Student: The target is a DUF3836 domain-containing protein from Bacteroides sp.: MRIFLVIMALNLLLCSPVRAQSLIGMPKEQVTELIKKEYTDFRKDQSVMKQRFNYLKYVNGKQTKTWIAYFSDEDLCTGTKLVCDYSEYDEMLDELDSKYRRTGDREWEYLRGTDTLNVSLTREEWYFVIRERKRKSAN

The starting binder is a nanobody: EVKLVESGGGLVQPGGSLRLSCAASGSLSSFYLVGWYRQTPGKQRDLVADIAGKSDTEYGDSVKGRFTISRDNTKNTVYLQMNSLKPEDTAVYYCYGLGSRGRDYWGQGTQVTVSS

Predicted complex (target, then binder):
Amino acid sequence: MRIFLVIMALNLLLCSPVRAQSLIGMPKEQVTELIKKEYTDFRKDQSVMKQRFNYLKYVNGKQTKTWIAYFSDEDLCTGTKLVCDYSEYDEMLDELDSKYRRTGDREWEYLRGTDTLNVSLTREEWYFVIRERKRKSAN
Amino acid sequence: EVKLVESGGGLVQPGGSLRLSCAASGSLSSFYLVGWYRQTPGKQRDLVADIAGKSDTEYGDSVKGRFTISRDNTKNTVYLQMNSLKPEDTAVYYCYGLGSRGRDYWGQGTQVTVSS
């Protein structure tokens, strides 16, 4: 009984460290805190030249994914791009299919209260990009 | 060493237009994302626009609807079309490239001055 409960609790922690959370609508400080807590493989990029007031950039430990968050003048996240090496392709497709509702070829959506978030994957020759944006209210 | 070289800056009156170009010395297709930033003296650089791939664009709020970024890998060039220019657009404009492994590349900057 106790061993089973401990194993089940540990599995629940391991199965839920990555929640289906969107950065969209968060202030920059909250995005920074969330990534530091929940996406520990990503490091804030501190390369030579840069502070970006309406832009955050993170790179994962393998350096195969670069995550960019965009902000409005009101300091709210308006969208993200995840730029990925093709070594990540199958895993990212599986993740998108498990987290979001598929709406077309390489298109997904995520319902969050009254908002719908569009997620798309675009293939390029040497890399692919996953983009997340808020759908306009007219659709 | 890959270099990014800006051109097309200059003096223009309010309401005017300019087109900035950024030429890459290596293959532009090796950049996952390219863009433009601007900086006024004593301030940090702000995103103006970026483009991932052929058409995945993002713009800063103050330039939306007035500026257009485009990328031509066959010409190894990134463009920024700037219309309806305002005095607050006065800045040094820097070309930016994101390479593999998250590496940043910056041009030397080109001055844009919007003044009557």

How does it sit?

Tutor: All structures and binding changes here are computed rather than measured, reflecting how a structure prediction model rates each interface. Numbering is sequential along each chain, not an antibody scheme.

In CDR1, the binder's Tyr32 rests against target Val83 and Tyr127. In CDR2, Asp50 forms a salt bridge with target Lys81, while Asp56 and Glu58 pair with target Arg131. CDR3's Asp104 pairs with target Lys57, and the framework meets target Phe53, Tyr55 and Tyr70.

Student: What happens with E58Q and G102R?

Tutor: Besides its salt bridge, binder Glu58 touches target Tyr70, and Gly102's backbone hydrogen-bonds to target Lys57. The variant ranks higher and becomes the working design. Gln58 hydrogen-bonds to target Arg131. Arg102 lies along target Gln63 to Thr66, bonds to backbone groups and forms a salt bridge with target Asp85. That network plausibly helps, though neither swap is isolated here.

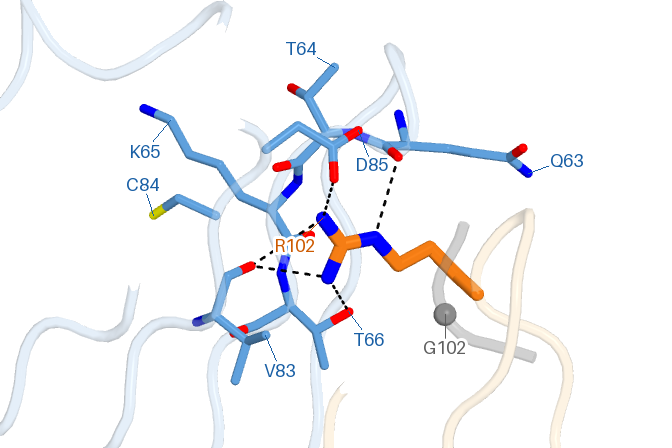
G102R beside target Gln63 to Thr66 and Asp85, with the old side chain gray, the new one orange and target residues blue. Throughout, dashed lines are the polar contacts of just the one model drawn; only those that persist from model to model count as bonds in the text.

Student: And Y32D with R102M?

Tutor: Binder Tyr32 touches target Val83, Trp126 and Tyr127, and Arg102 holds the network just described. This scores below the working design. The binder repositions, with Asp32 pairing with target Lys81 and Met102 against target Tyr55 and Ile68. Losing both the ring and the arginine may undermine the original placement.

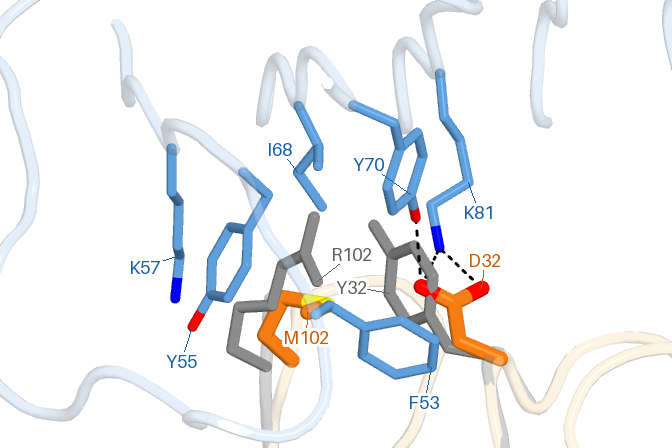
R102M and Y32D near target Tyr55, Ile68 and Lys81, with the old binder laid onto the new pose.

Student: What about S30A and D50L?

Tutor: Binder Ser30 grazes target Trp126, while Asp50 bonds to target Tyr70 and Lys81. The variant is far less likely to bind, by the model, and has no reliable placement. Leucine cannot make those polar bonds, a possible cause, although S30A may contribute.

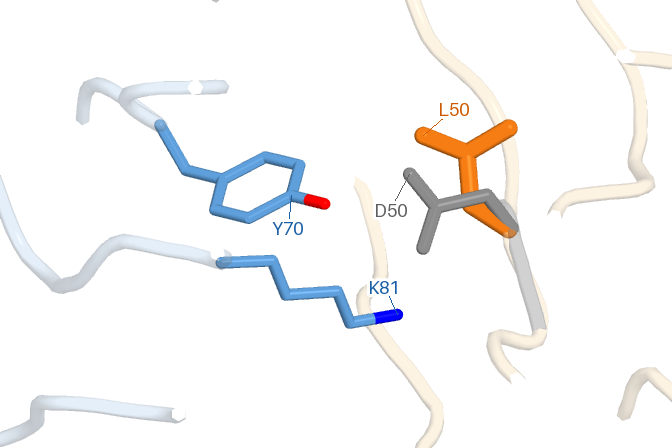
D50L near target Tyr70 and Lys81, laid onto the earlier pose.

Student: How do F31L and Y96R fare?

Tutor: Binder Phe31 brushes target Trp126 and Tyr127, and Tyr96 hydrogen-bonds to target Lys57. The ranking is about level, so the working design stays. The pose changes, with Leu31 making no lasting contact and Arg96 bonding to target Glu125's backbone. These contacts don't explain the tie.

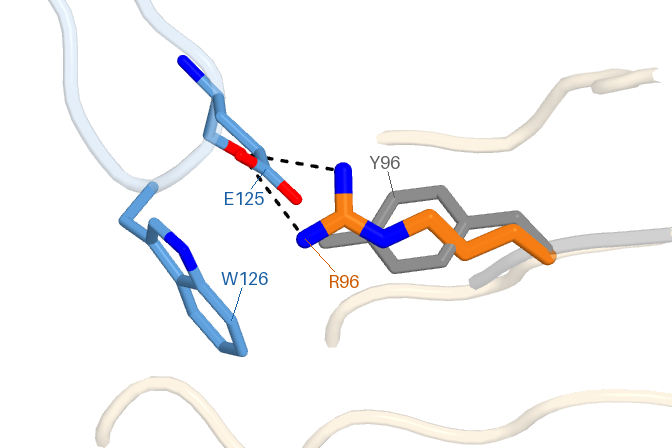
Y96R near target Glu125 and Trp126, with the old binder laid onto the new pose.

Student: What does A52R do alone?

Tutor: Binder Ala52 makes only faint contact with target Lys81, Tyr127 and Val129. The swap is predicted to diminish binding sharply, and no dependable pose emerges. Arginine is probably too long here, or repelled by target Lys81 and Arg131.

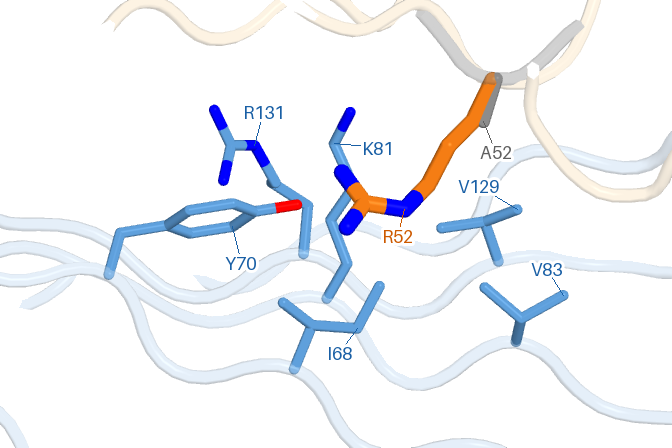
A52R near target Lys81, Val129 and Arg131, laid onto the earlier pose.

Student: And D56T?

Tutor: Binder Asp56 forms salt bridges with target Lys81 and Arg131. The variant scores about the same and isn't kept. Threonine touches both partners and retains a backbone hydrogen bond to target Lys81, suggesting that this charge is dispensable.

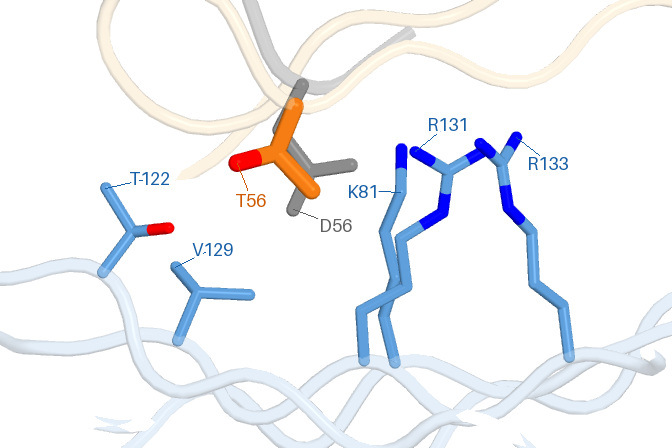
D56T beside target Lys81, Thr122 and Arg131.

Student: What about Y32G with Q58E?

Tutor: Binder Tyr32 lies against target Val83, Trp126 and Tyr127, and Gln58 against target Tyr70 and Arg131. The pair ranks lower. Glu58 regains its salt bridge with target Arg131, but Gly32 hardly reaches the surface. The missing ring may be costly, though either swap could be responsible.

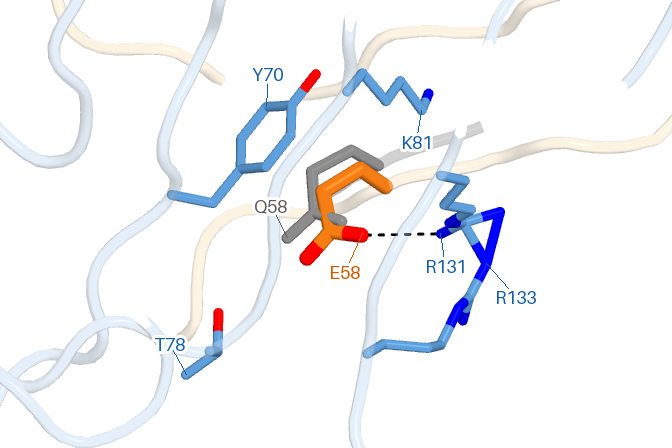
Q58E beside target Tyr70 and Arg131.

Student: How does A52V compare?

Tutor: Binder Ala52 still only skims target Lys81, Tyr127 and Val129. This variant is predicted to bind better and becomes the working design. Val52 nestles against target Glu124, Tyr127 and Val129, and framework Gln44 and Arg45 gain hydrogen bonds to the target. A compact hydrophobic group seems to fill space that alanine leaves open and arginine cannot use.

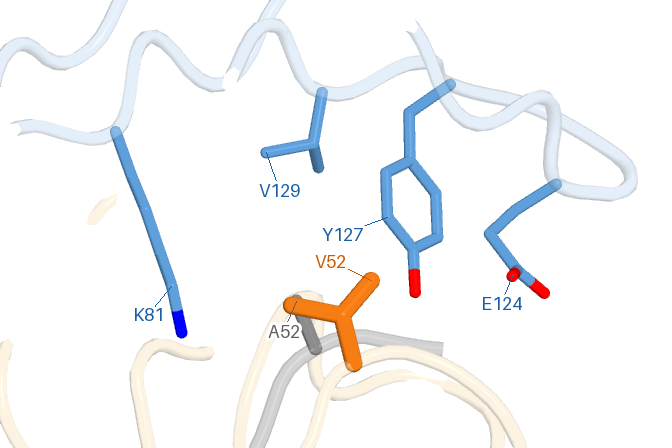
A52V beside target Glu124, Tyr127 and Val129.

Student: What follows from S29T and R102H?

Tutor: Binder Ser29 brushes target Trp126, while Arg102 bonds to target Thr66, Asp85 and nearby backbone. The variant scores below the working design. Thr29's backbone bonds to target Trp126. His102 still hydrogen-bonds to target Thr64, Thr66 and Asp85, but lacks the salt bridge and some backbone bonds. Arginine's reach and charge may matter, with S29T's share unknown.

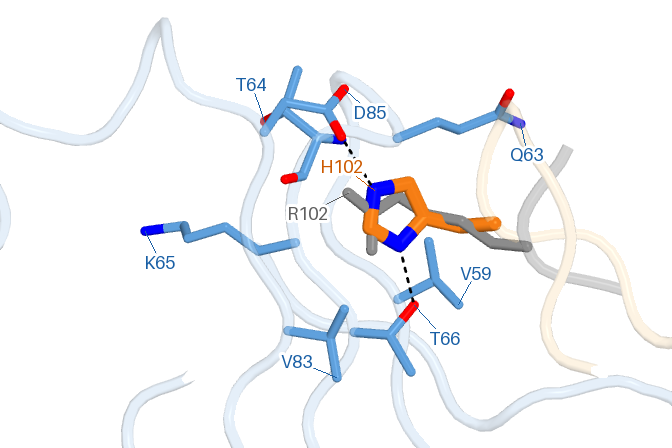
R102H beside target Thr64, Thr66 and Asp85.

Student: And Y32L with D50T?

Tutor: Binder Tyr32 contacts target Val83, Trp126 and Tyr127, and Asp50 links target Tyr70 and Lys81. This ranks far lower. Leu32 loses target Trp126, while Thr50 keeps only a hydrogen bond to target Lys81. Less surface contact and the lost charge could both contribute.

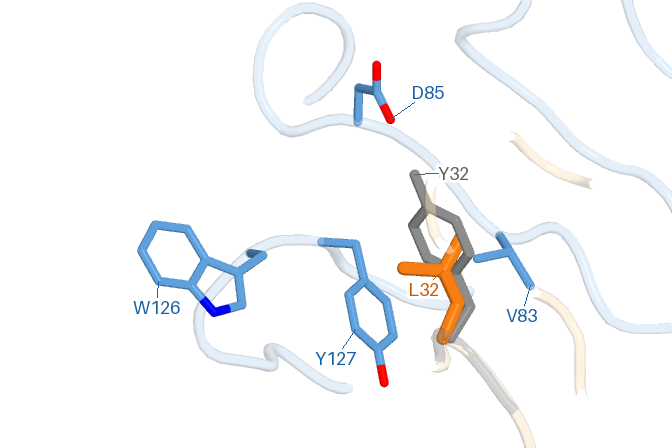
Y32L beside target Val83, Trp126 and Tyr127.

Student: What about L33I and R101G?

Tutor: Binder Leu33 grazes target Ile68, Tyr70 and Lys81, and Arg101 has no consistent partner. Together the swaps are predicted to boost binding, and both enter the working design. Ile33 meets target Val83, while Gly101 stays unengaged. Isoleucine's branching may fit better, or glycine may relax the loop. Binder Val52 and Arg102 lose some contacts, so the cause is uncertain.

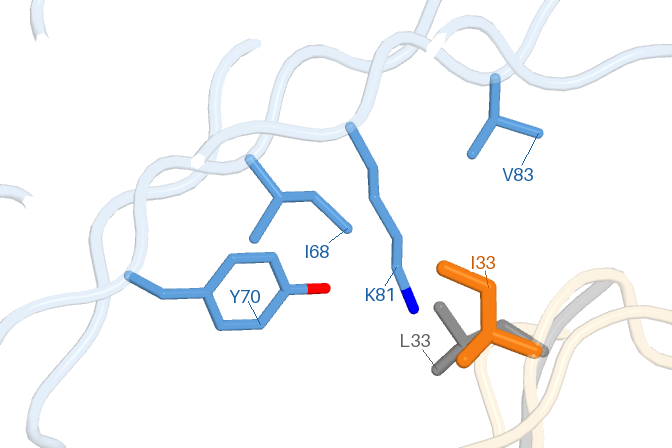
L33I beside target Ile68, Tyr70, Lys81 and Val83.

Student: What does Q58E do by itself?

Tutor: Binder Gln58 now leans on target Tyr70. The variant scores far below the working design, even though Glu58 forms a salt bridge with target Arg133. It loses the tyrosine contact, and another acid near binder Asp50 and Asp56 may be unfavorable. This hints that position 58 also mattered in the earlier pairs.

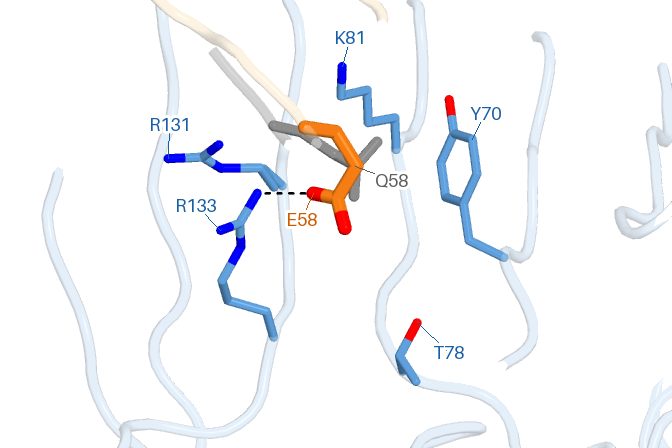
Q58E beside target Tyr70, Arg131 and Arg133.

Student: How about I33F and D50E?

Tutor: Binder Ile33 touches target Val83, and Asp50 bonds to target Tyr70 and Lys81. The variant is predicted to bind much worse. Yet Phe33 reaches target Ile68 and Val83, and Glu50 keeps both bonds, so the local contacts don't explain it. The larger side chains may nudge the interface, since binder Val52, Leu98 and Asp104 each lose a partner.

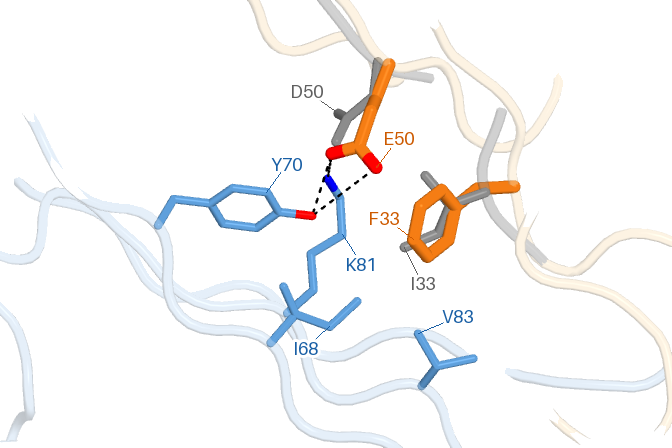
I33F and D50E beside target Ile68, Tyr70, Lys81 and Val83.

Student: And S30A with D50Q?

Tutor: Binder Ser30 skims target Trp126, and Asp50 holds target Tyr70 and Lys81. By the model, this is much less likely to bind, with no trustworthy pose. Glutamine is longer and uncharged, so losing the salt bridge is a plausible cause, but S30A again prevents a clean attribution.

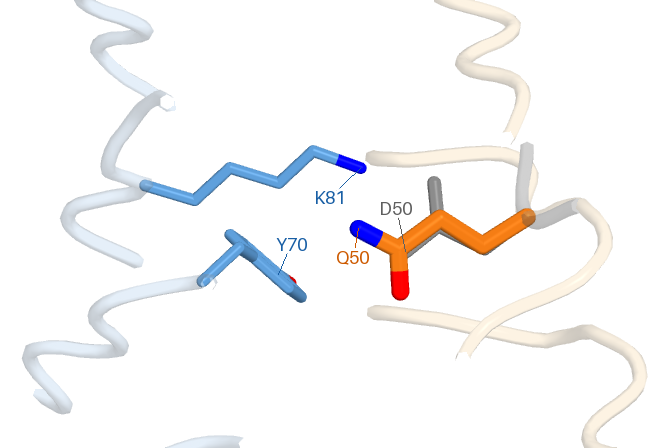
D50Q near target Tyr70 and Lys81, laid onto the earlier pose.

Student: What happens with R103F and D104W?

Tutor: Binder Arg103 lightly contacts target Lys57, while Asp104 pairs with that lysine and hydrogen-bonds to target Tyr55. The variant ranks far lower. The binder sits differently, with Trp104 against target Glu125 and Trp126, and Phe103 grazing the latter. The aromatic rings probably cannot replace the polar attachment.

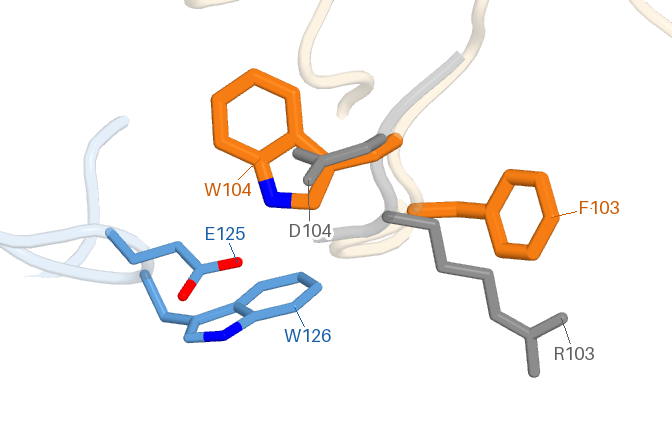
D104W and R103F near target Glu125 and Trp126, with the old binder laid onto the new pose.

Student: And I33P?

Tutor: Binder Ile33 rests on target Val83. The swap is predicted to diminish binding greatly. Pro33 touches target Lys81 instead, and neighboring Tyr32 loses contact with target Val83 and Trp126, along with its backbone bond to target Tyr127. Proline's constrained backbone likely distorts CDR1.

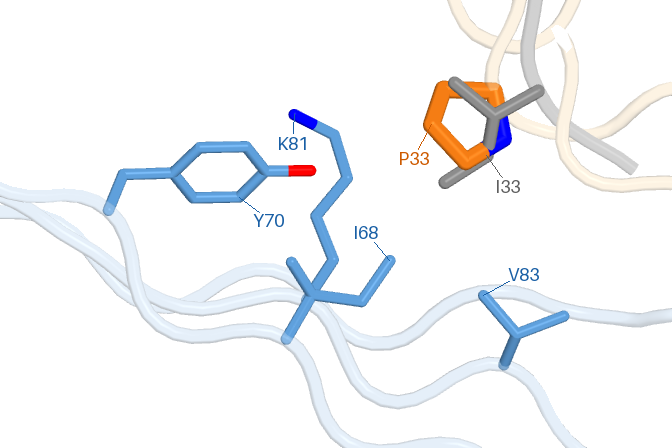
I33P beside target Lys81 and Val83.

Student: What about Q58I with R102L?

Tutor: Binder Gln58 touches target Tyr70, and Arg102 links target Gln63 through Thr66 with Asp85. This scores far below the working design, and its placement is unresolved. Leucine cannot reproduce arginine's polar network, though isoleucine may also fit poorly.

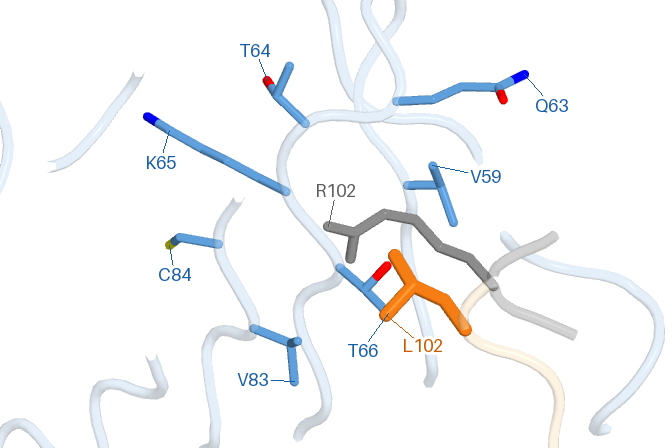
R102L near target Gln63 to Thr66 and Val83, laid onto the earlier pose.

Student: Which design ranks highest overall?

Tutor: The one carrying L33I, A52V, E58Q, R101G and G102R: EVKLVESGGGLVQPGGSLRLSCAASGSLSSFYIVGWYRQTPGKQRDLVADIVGKSDTQYGDSVKGRFTISRDNTKNTVYLQMNSLKPEDTAVYYCYGLGSGRRDYWGQGTQVTVSS

It is predicted to bind far better than the start, and the model is confident of its interface.

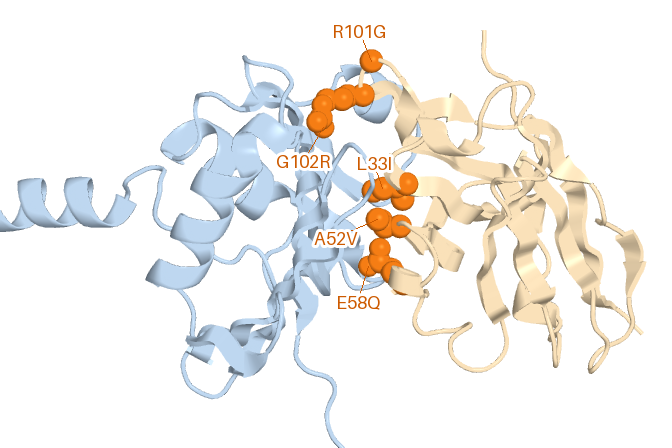
The final complex, with the target pale blue, the binder pale orange and side chains that differ from the start as orange spheres.

Student: So what does this target want from a binder?

Tutor: The predictions favor well-placed charges: binder Arg102 reaching target Asp85 and nearby backbone, Asp50 meeting target Lys81 and Tyr70, and Asp104 meeting target Lys57. They also favor binder Tyr32's ring against target Val83, Trp126 and Tyr127. These preferences come from paired swaps, so each is an inference.

Single swaps speak more directly. In the binder, they favor compact, hydrophobic Val52 by target Val129 and neutral Gln58 by target Tyr70, while position 56 accepts threonine. Binder Ile33 appears to suit target Val83, and the framework covers target Phe53 and Tyr55.

The predictions argue against arginine at binder position 52, proline at 33, glutamate at 58, and added bulk at 33 and 50 together. They favor judging a salt bridge by how the whole side chain fits, since gaining one can still accompany a much lower rank.